Q: What is the target, and where is its site?

A: It is an Algoriphagus SmpA/OmlA family protein, possibly just one domain. The site spans strands and neighbouring loops. Structures and binding effects here are computed, and none is measured.

Q: These are the sequences, with the nanobody binder numbered sequentially.

Target: MKIRYIVLILVILGVGWFQYDQYQPNRNRENAEKVRLGMTSKEVLHFMGQPDKKSNLFASRVDADTTYQYRAPFASSDGIYISFDKQGRVIHIANE

Starting nanobody: EVQLVESGGGVVQPGGSLRLSCAASGSISSDNSMAWYRQAPGKQRELVALIDSKGNSYSADSVKGRFTISRVNAKDTVYLQMNSLRPEDTALYYCYMLQFVNGLFVGYWGQGTLVTVSS

A model of the two together, with the target as the first chain:
């Protein structure tokens, strides 16, 4: 019966696709380890590349700040977040 | 919610030293950064130094080598050791905490402590 081979091929293709899809998130995690407090946004873009999402800090009454969000690896946090103050300096790195 | 209480400000002569403290209390995430900002009269608030919960730190170029930020991990307390003080360091110093909770950044400010450097 050929169904067994068809299922095996689909599993192999699925595993290959998953590994391909996880390449950039794994790189994001590794690159985020190079980001330091006080880095400029230009320096962060050098290490991390363009973020998947840019958002403003809210619920703060002072200094609406930019946050860069990057895809995190499967079964980890919802994302890798790098927050900047109003002067464009990294003030926080959430890489978990 | 988090409350920040600064202390240690005062009047000091040029070349002197002061140590600022900021104690944080309330619902504090383990994933946070604490910072000192300052604002001199007629100027914009500027970052002085910051430190994360892992002990990584940064100081602005204007104070690098003179000011040192530190924290005690068990107490959610941050310190700013200010050495070789200059008249241009005169400002209101604010403690700031940025914490990451449930996918959101939330920032909190203290009320400030005054540092005056004059002869």
């Amino acid at each position: 019966m050929k169904i067994r081979y068809i299922v095996l091929i689909l599993v192999i293709l699925g595993v290959g696709w998953f590994q391909y899809d996880q390449y950039q998130p794994n790189r994001n995690r590794e690159n985020a380890e190079k980001v330091r407090l006080g880095m400029t946004s230009k320096e962060v873009l050098h290490f991390m590349g363009q973020p998947d999402k840019k958002s403003n800090l809210f619920a703060s009454r002072v200094d609406a700040d930019t946050t860069y969000q990057y895809r995190a690896p499967f079964a980890s946090s919802d994302g890798i977040y790098i927050s900047f103050d109003k002067q464009g300096r990294v003030i926080h790195i959430a890489n978990e | 919610e988090v409350q920040l209480v600064e202390s240690g400000g005062g009047v000091v002569q040029p070349g002197g030293s002061l140590r600022l403290s900021c104690a944080a209390s309330g619902s504090i995430s383990s994933d946070n950064s604490m910072a000192w900002y300052r604002q001199a009269p007629g100027k914009q608030r500027e970052l002085v130094a910051l430190i994360d919960s892992k002990g990584n730190s940064y100081s602005a170029d204007s104070v690098k080598g003179r000011f040192t930020i530190s924290r005690v991990n068990a107490k959610d307390t941050v310190y700013l050791q200010m050495n070789s003080l200059r008249p241009e360091d005169t400002a209101l110093y604010y403690c700031y905490m940025l914490q990451f909770v449930n996918g959101l950044f939330v920032g909190y400010w203290g009320q400030g402590t005054l540092v005056t450097v004059s002869s």

Trial 1 makes binder edits N32D and F100D. What happens?

A: Computed binding goes down. F100 in CDR3 packs against target Y81 and A94, whereas aspartate meets only H92, probably too short and polar to replace the ring. Position 32 in CDR1 grazes target H92 either way.

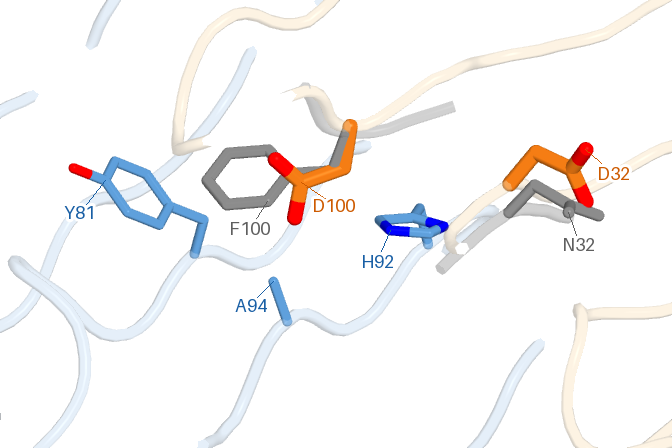
F100D and N32D near target Y81, H92 and A94, with old side chains gray, new ones orange and target residues blue. Only one of the repeated predictions is pictured each time, with dashes for its possible hydrogen bonds; the description keeps to bonds found in a majority of the models.

Q: Trial 2 tries N56S and L98I?

A: The pair is predicted to be harmless, without a gain. In CDR3, isoleucine keeps target I91 and trades L57 for H92, plausibly an even exchange. Position 56 in CDR2 stays marginal. The start remains the running best.

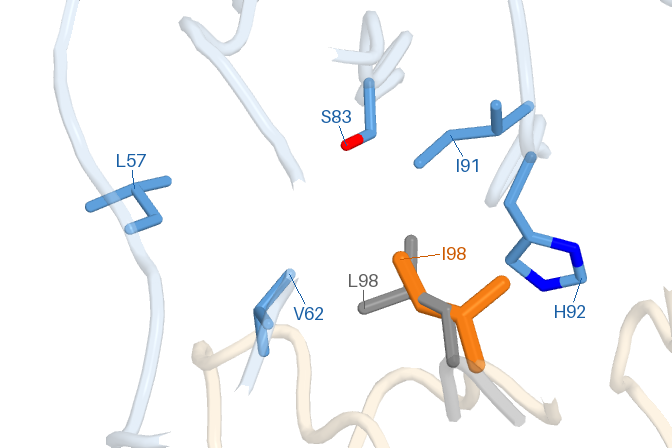
L98I with target L57, I91 and H92.

Q: What about Y58H and Y96L in trial 3?

A: The modelled interface deteriorates, and no reliable pose emerges. Y58 in CDR2 originally rests on target L37 and G38, while Y96 in CDR3 makes only glancing contacts. Losing either broad ring could be responsible.

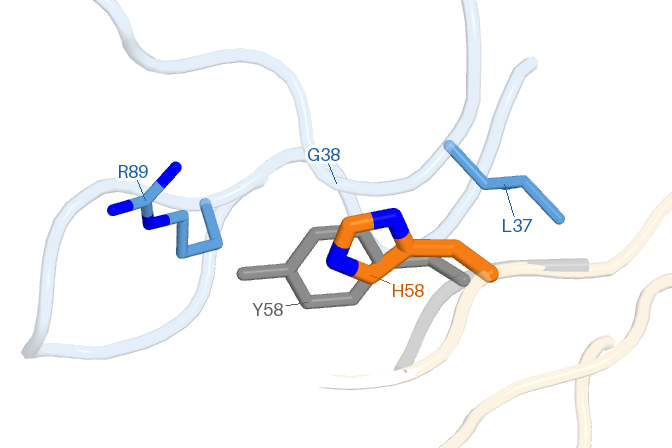
Y58H beside target L37, G38 and R89.

Q: Trial 4 pairs N32Q with L98H?

A: Computed binding holds level, so neither is kept. H98 gives up target L57 but hydrogen-bonds to H92 and the I91 backbone, while binder S33 loses its bond to that backbone. These changes may cancel. Q32 remains peripheral.

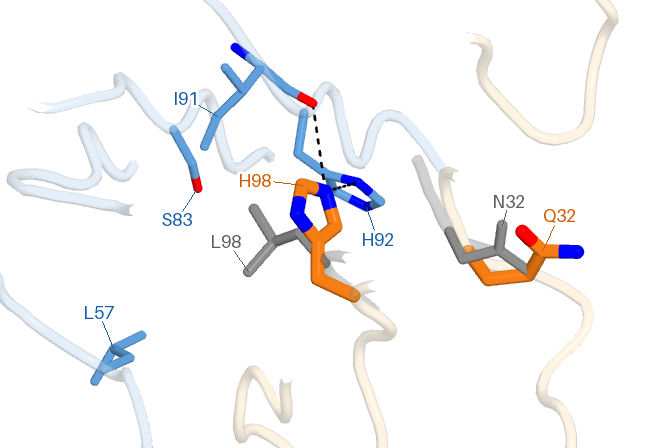
L98H and N32Q near target L57, I91 and H92.

Q: And N56K with Y58Q in trial 5?

A: Computed binding goes down sharply, with no dependable pose. N56 only skims target L37, so I suspect the loss of Y58, whose flat ring covers target L37 and G38 as flexible, polar glutamine may not.

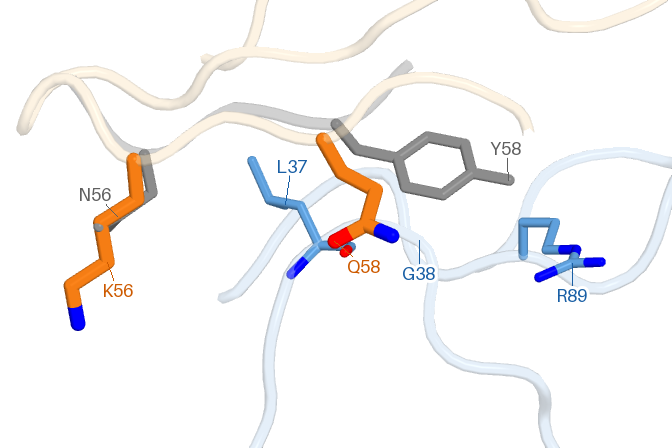
Y58Q and N56K by target L37, G38 and R89.

Q: Trial 6 combines S57E with Y58Q?

A: This is predicted to be very harmful, and the binder's placement is uncertain. S57 in CDR2 hardly meets target L37 to begin with. Two setbacks sharing Y58Q point toward the tyrosine, without isolating it.

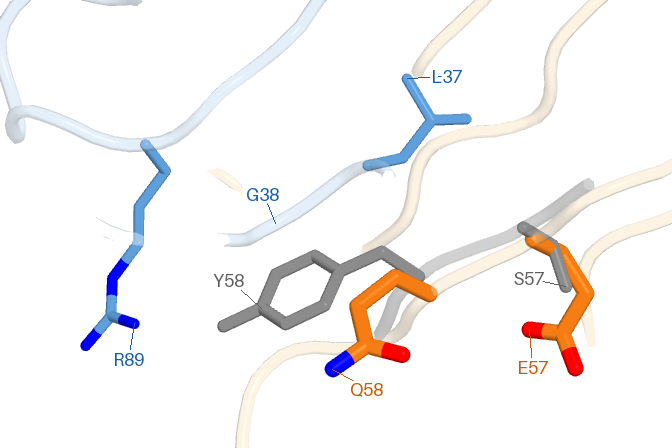
Y58Q and S57E by target L37, G38 and R89.

Q: How do D52S and L104F fare in trial 7?

A: The modelled interface deteriorates. In CDR2, the shorter serine loosens position 52's contact with target L37. In CDR3, L104 merely brushes target F58, and phenylalanine reaches L57 and A59. However, binder L98 loses target L57 and binder W109 loses target V62, so the added bulk may displace other contacts.

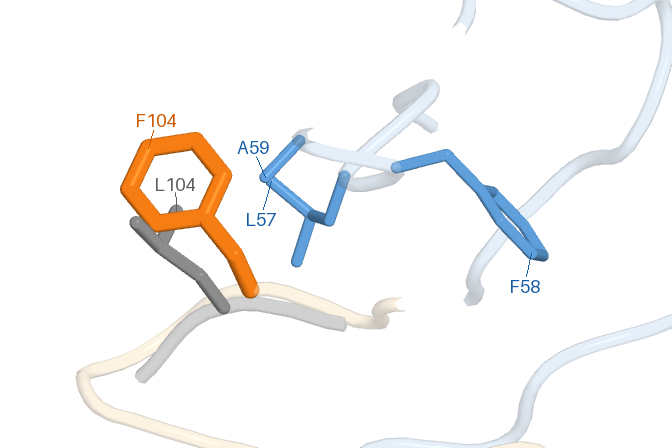
L104F with target L57, F58 and A59.

Q: Trial 8 introduces G103K and F105Y?

A: The modelled interface improves, making this the running best. Both sit in CDR3. Where glycine scarcely reaches target Y81, lysine lies against it and forms a salt bridge with target D78. Y105 retains packing on target L57, S83 and H92, exchanges T67 and Y81 for F58, and hydrogen-bonds to S83 and H92, polar partners suited to its hydroxyl. Its backbone also bonds to the target's at L57 and A59. Either edit could supply the gain.

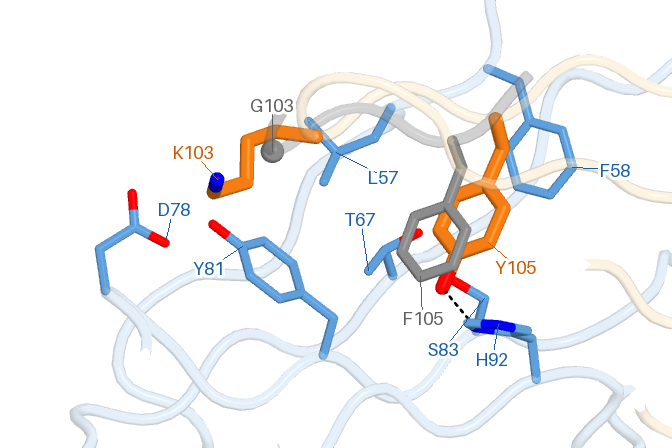
F105Y and G103K among target L57, F58, D78, Y81, S83 and H92.

Q: From there, trial 9 makes L50E and I51M?

A: Computed binding goes down steeply, leaving no trustworthy pose. In CDR2, L50 sits against target L37 and I91, while I51 is barely involved. Burying a charge between those hydrophobic side chains is probably costly.

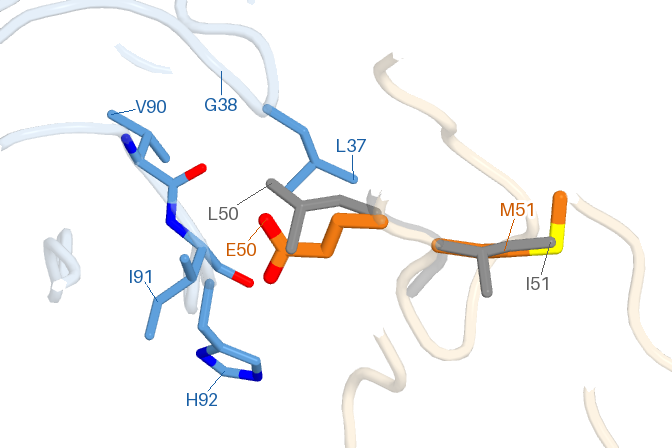
L50E and I51M laid onto the earlier pose, near target L37 and I91.

Q: What follows from D52M and K103V in trial 10?

A: The modelled interface deteriorates badly, and the pose is unresolved. Valine cannot reproduce K103's salt bridge to target D78, though replacing D52 beside target L37 may also contribute.

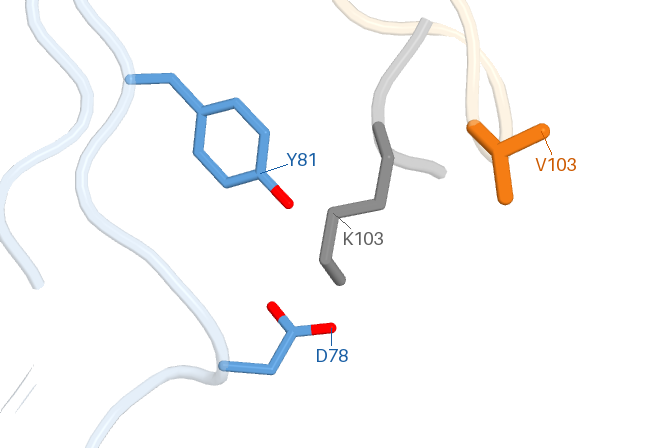
K103V laid onto the earlier pose, with target D78 and Y81.

Q: Trial 11 tests S33G and Y58L?

A: They are predicted to be very harmful, with no convincing pose. Glycine removes the CDR1 side chain that bonds to the target's I91 backbone, and leucine removes the ring over target L37 and G38. Either loss could matter.

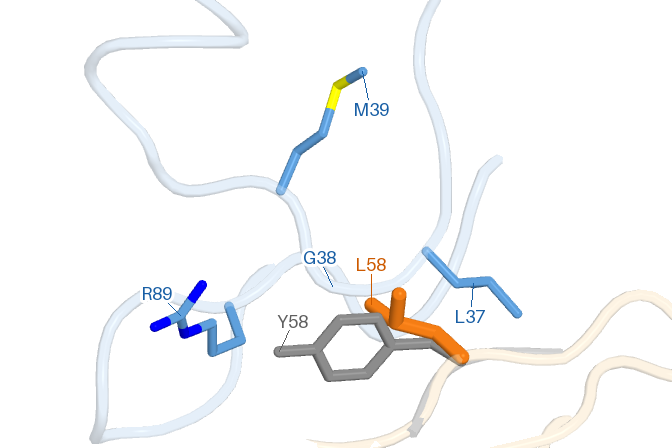
Y58L laid onto the earlier pose, near target L37 and G38.

Q: And S33N with G107S in trial 12?

A: Computed binding goes up, and both enter the running best. Asparagine preserves the hydrogen bond to the target's I91 backbone. In CDR3, serine turns glycine's faint contact with target D63 into packing and a hydrogen bond. That is a plausible source of the gain, though the edits come together.

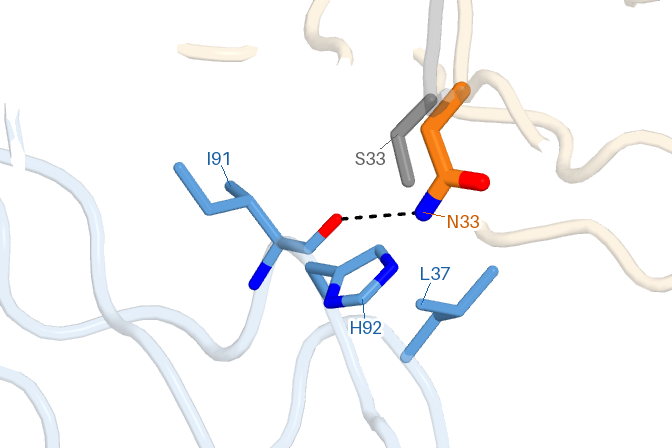
S33N with target L37, I91 and H92.

Q: Trial 13 brings N33M and N56M?

A: The modelled interface deteriorates severely, with no settled pose. Methionine's side chain cannot donate N33's hydrogen bond to the target's I91 backbone, a likelier cause than changing N56 at the fringe of target L37.

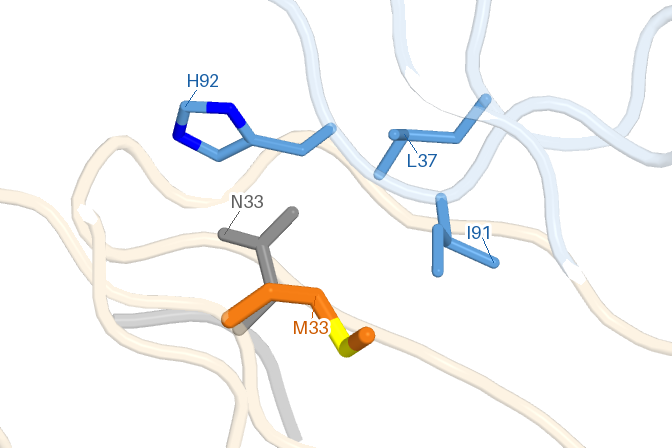
N33M with target L37, I91 and H92.

Q: What do F100Y and L104Y do in trial 14?

A: Computed binding goes down a long way. F100 packs against target Y81, H92 and A94, but tyrosine keeps only H92. Y104 loses leucine's contact with target A59 and just grazes F58. The new side chains apparently fit less snugly.

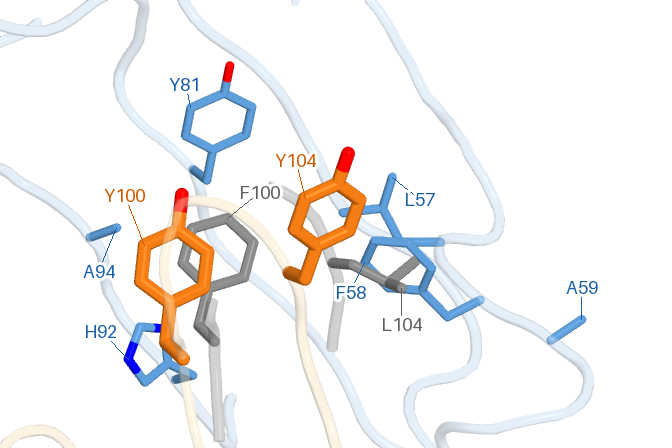
F100Y and L104Y near target F58, A59, Y81, H92 and A94.

Q: Trial 15 uses L50N and F100L?

A: The combination is predicted to be very harmful. N50 keeps contact with target L37 and I91 and adds a hydrogen bond to the V90 backbone. But L100 holds none of phenylalanine's contacts, and binder K103 loses its salt bridge, suggesting that the trouble lies in CDR3.

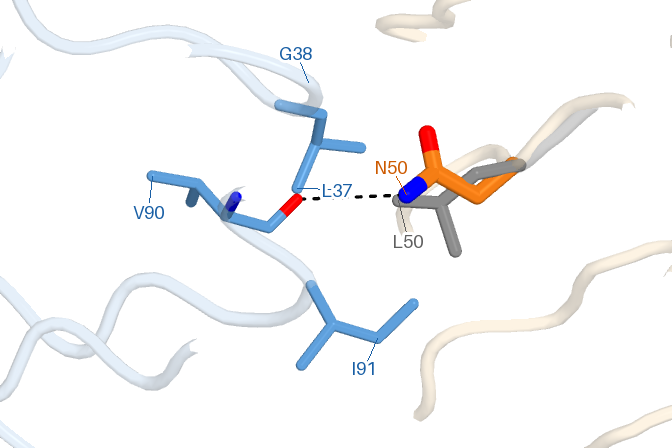
L50N with target L37, V90 and I91.

Q: How about D31E and I51F in trial 16?

A: The modelled interface deteriorates greatly, and no pose is credible. In the running best, D31 in CDR1 only brushes target H92, and I51 only brushes target L37. These contacts do not explain the result.

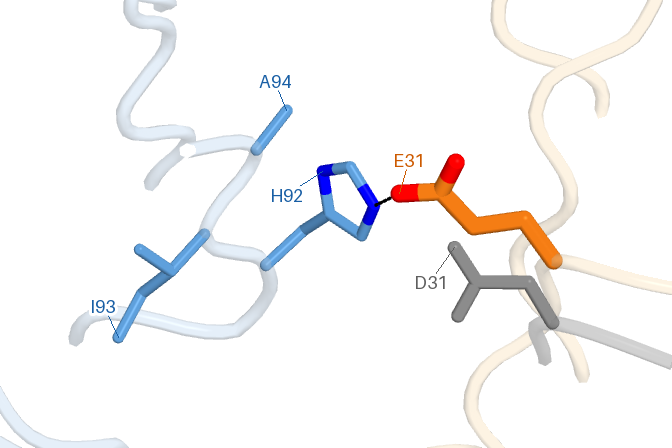
D31E near target H92, I93 and A94.

Q: Trial 17 makes L50I and L98V?

A: The pair is predicted to be helpful and is carried forward. I50 keeps leucine's hydrophobic contacts with target L37 and I91. The smaller V98 stays on target F58 but releases I91, which binder Y96 now meets, while binder S107 also reaches target F58. The gain may come from this repacking.

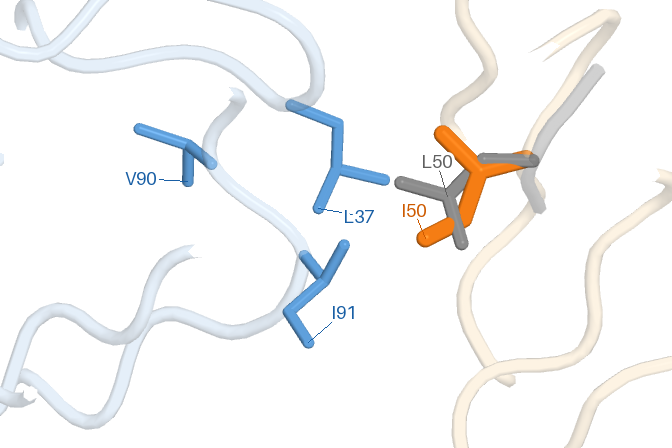
L50I with target L37, V90 and I91.

Q: Which design is best overall?

A: The one from trial 17, carrying S33N, L50I, L98V, G103K, F105Y and G107S. Its predicted binding is far better than the start's, and its interface is modelled confidently.

Final nanobody: EVQLVESGGGVVQPGGSLRLSCAASGSISSDNNMAWYRQAPGKQRELVAIIDSKGNSYSADSVKGRFTISRVNAKDTVYLQMNSLRPEDTALYYCYMVQFVNKLYVSYWGQGTLVTVSS

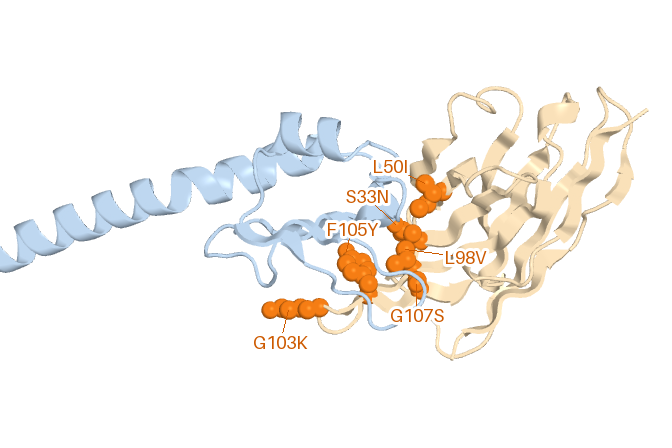
The final complex, target pale blue and binder pale orange, with side chains changed from the start as orange spheres.

Q: What does this target want from a binder?

A: The predictions favor hydrophobic cover for target L37 and I91, supplied by binder I50, with binder Y58 over target L37 and G38. In CDR3, they favor phenylalanine at 100 against target Y81, H92 and A94, and tyrosine at 105, combining packing with hydrogen bonds to target S83 and H92. Binder 33 suits a small hydrogen-bond donor facing the target's I91 backbone.

Lysine at binder 103 and serine at 107 accompany predicted gains, although the final model shows them packing on target Y81 and F58 without their earlier polar bonds. Binder 98 tolerates several side chains, with valine in the best design.

The predictions argue against replacing binder Y58 or F100, putting charge at 50, removing the donor at 33, or placing an aromatic ring at 104. Every trial changes two residues, so each of these preferences is an inference.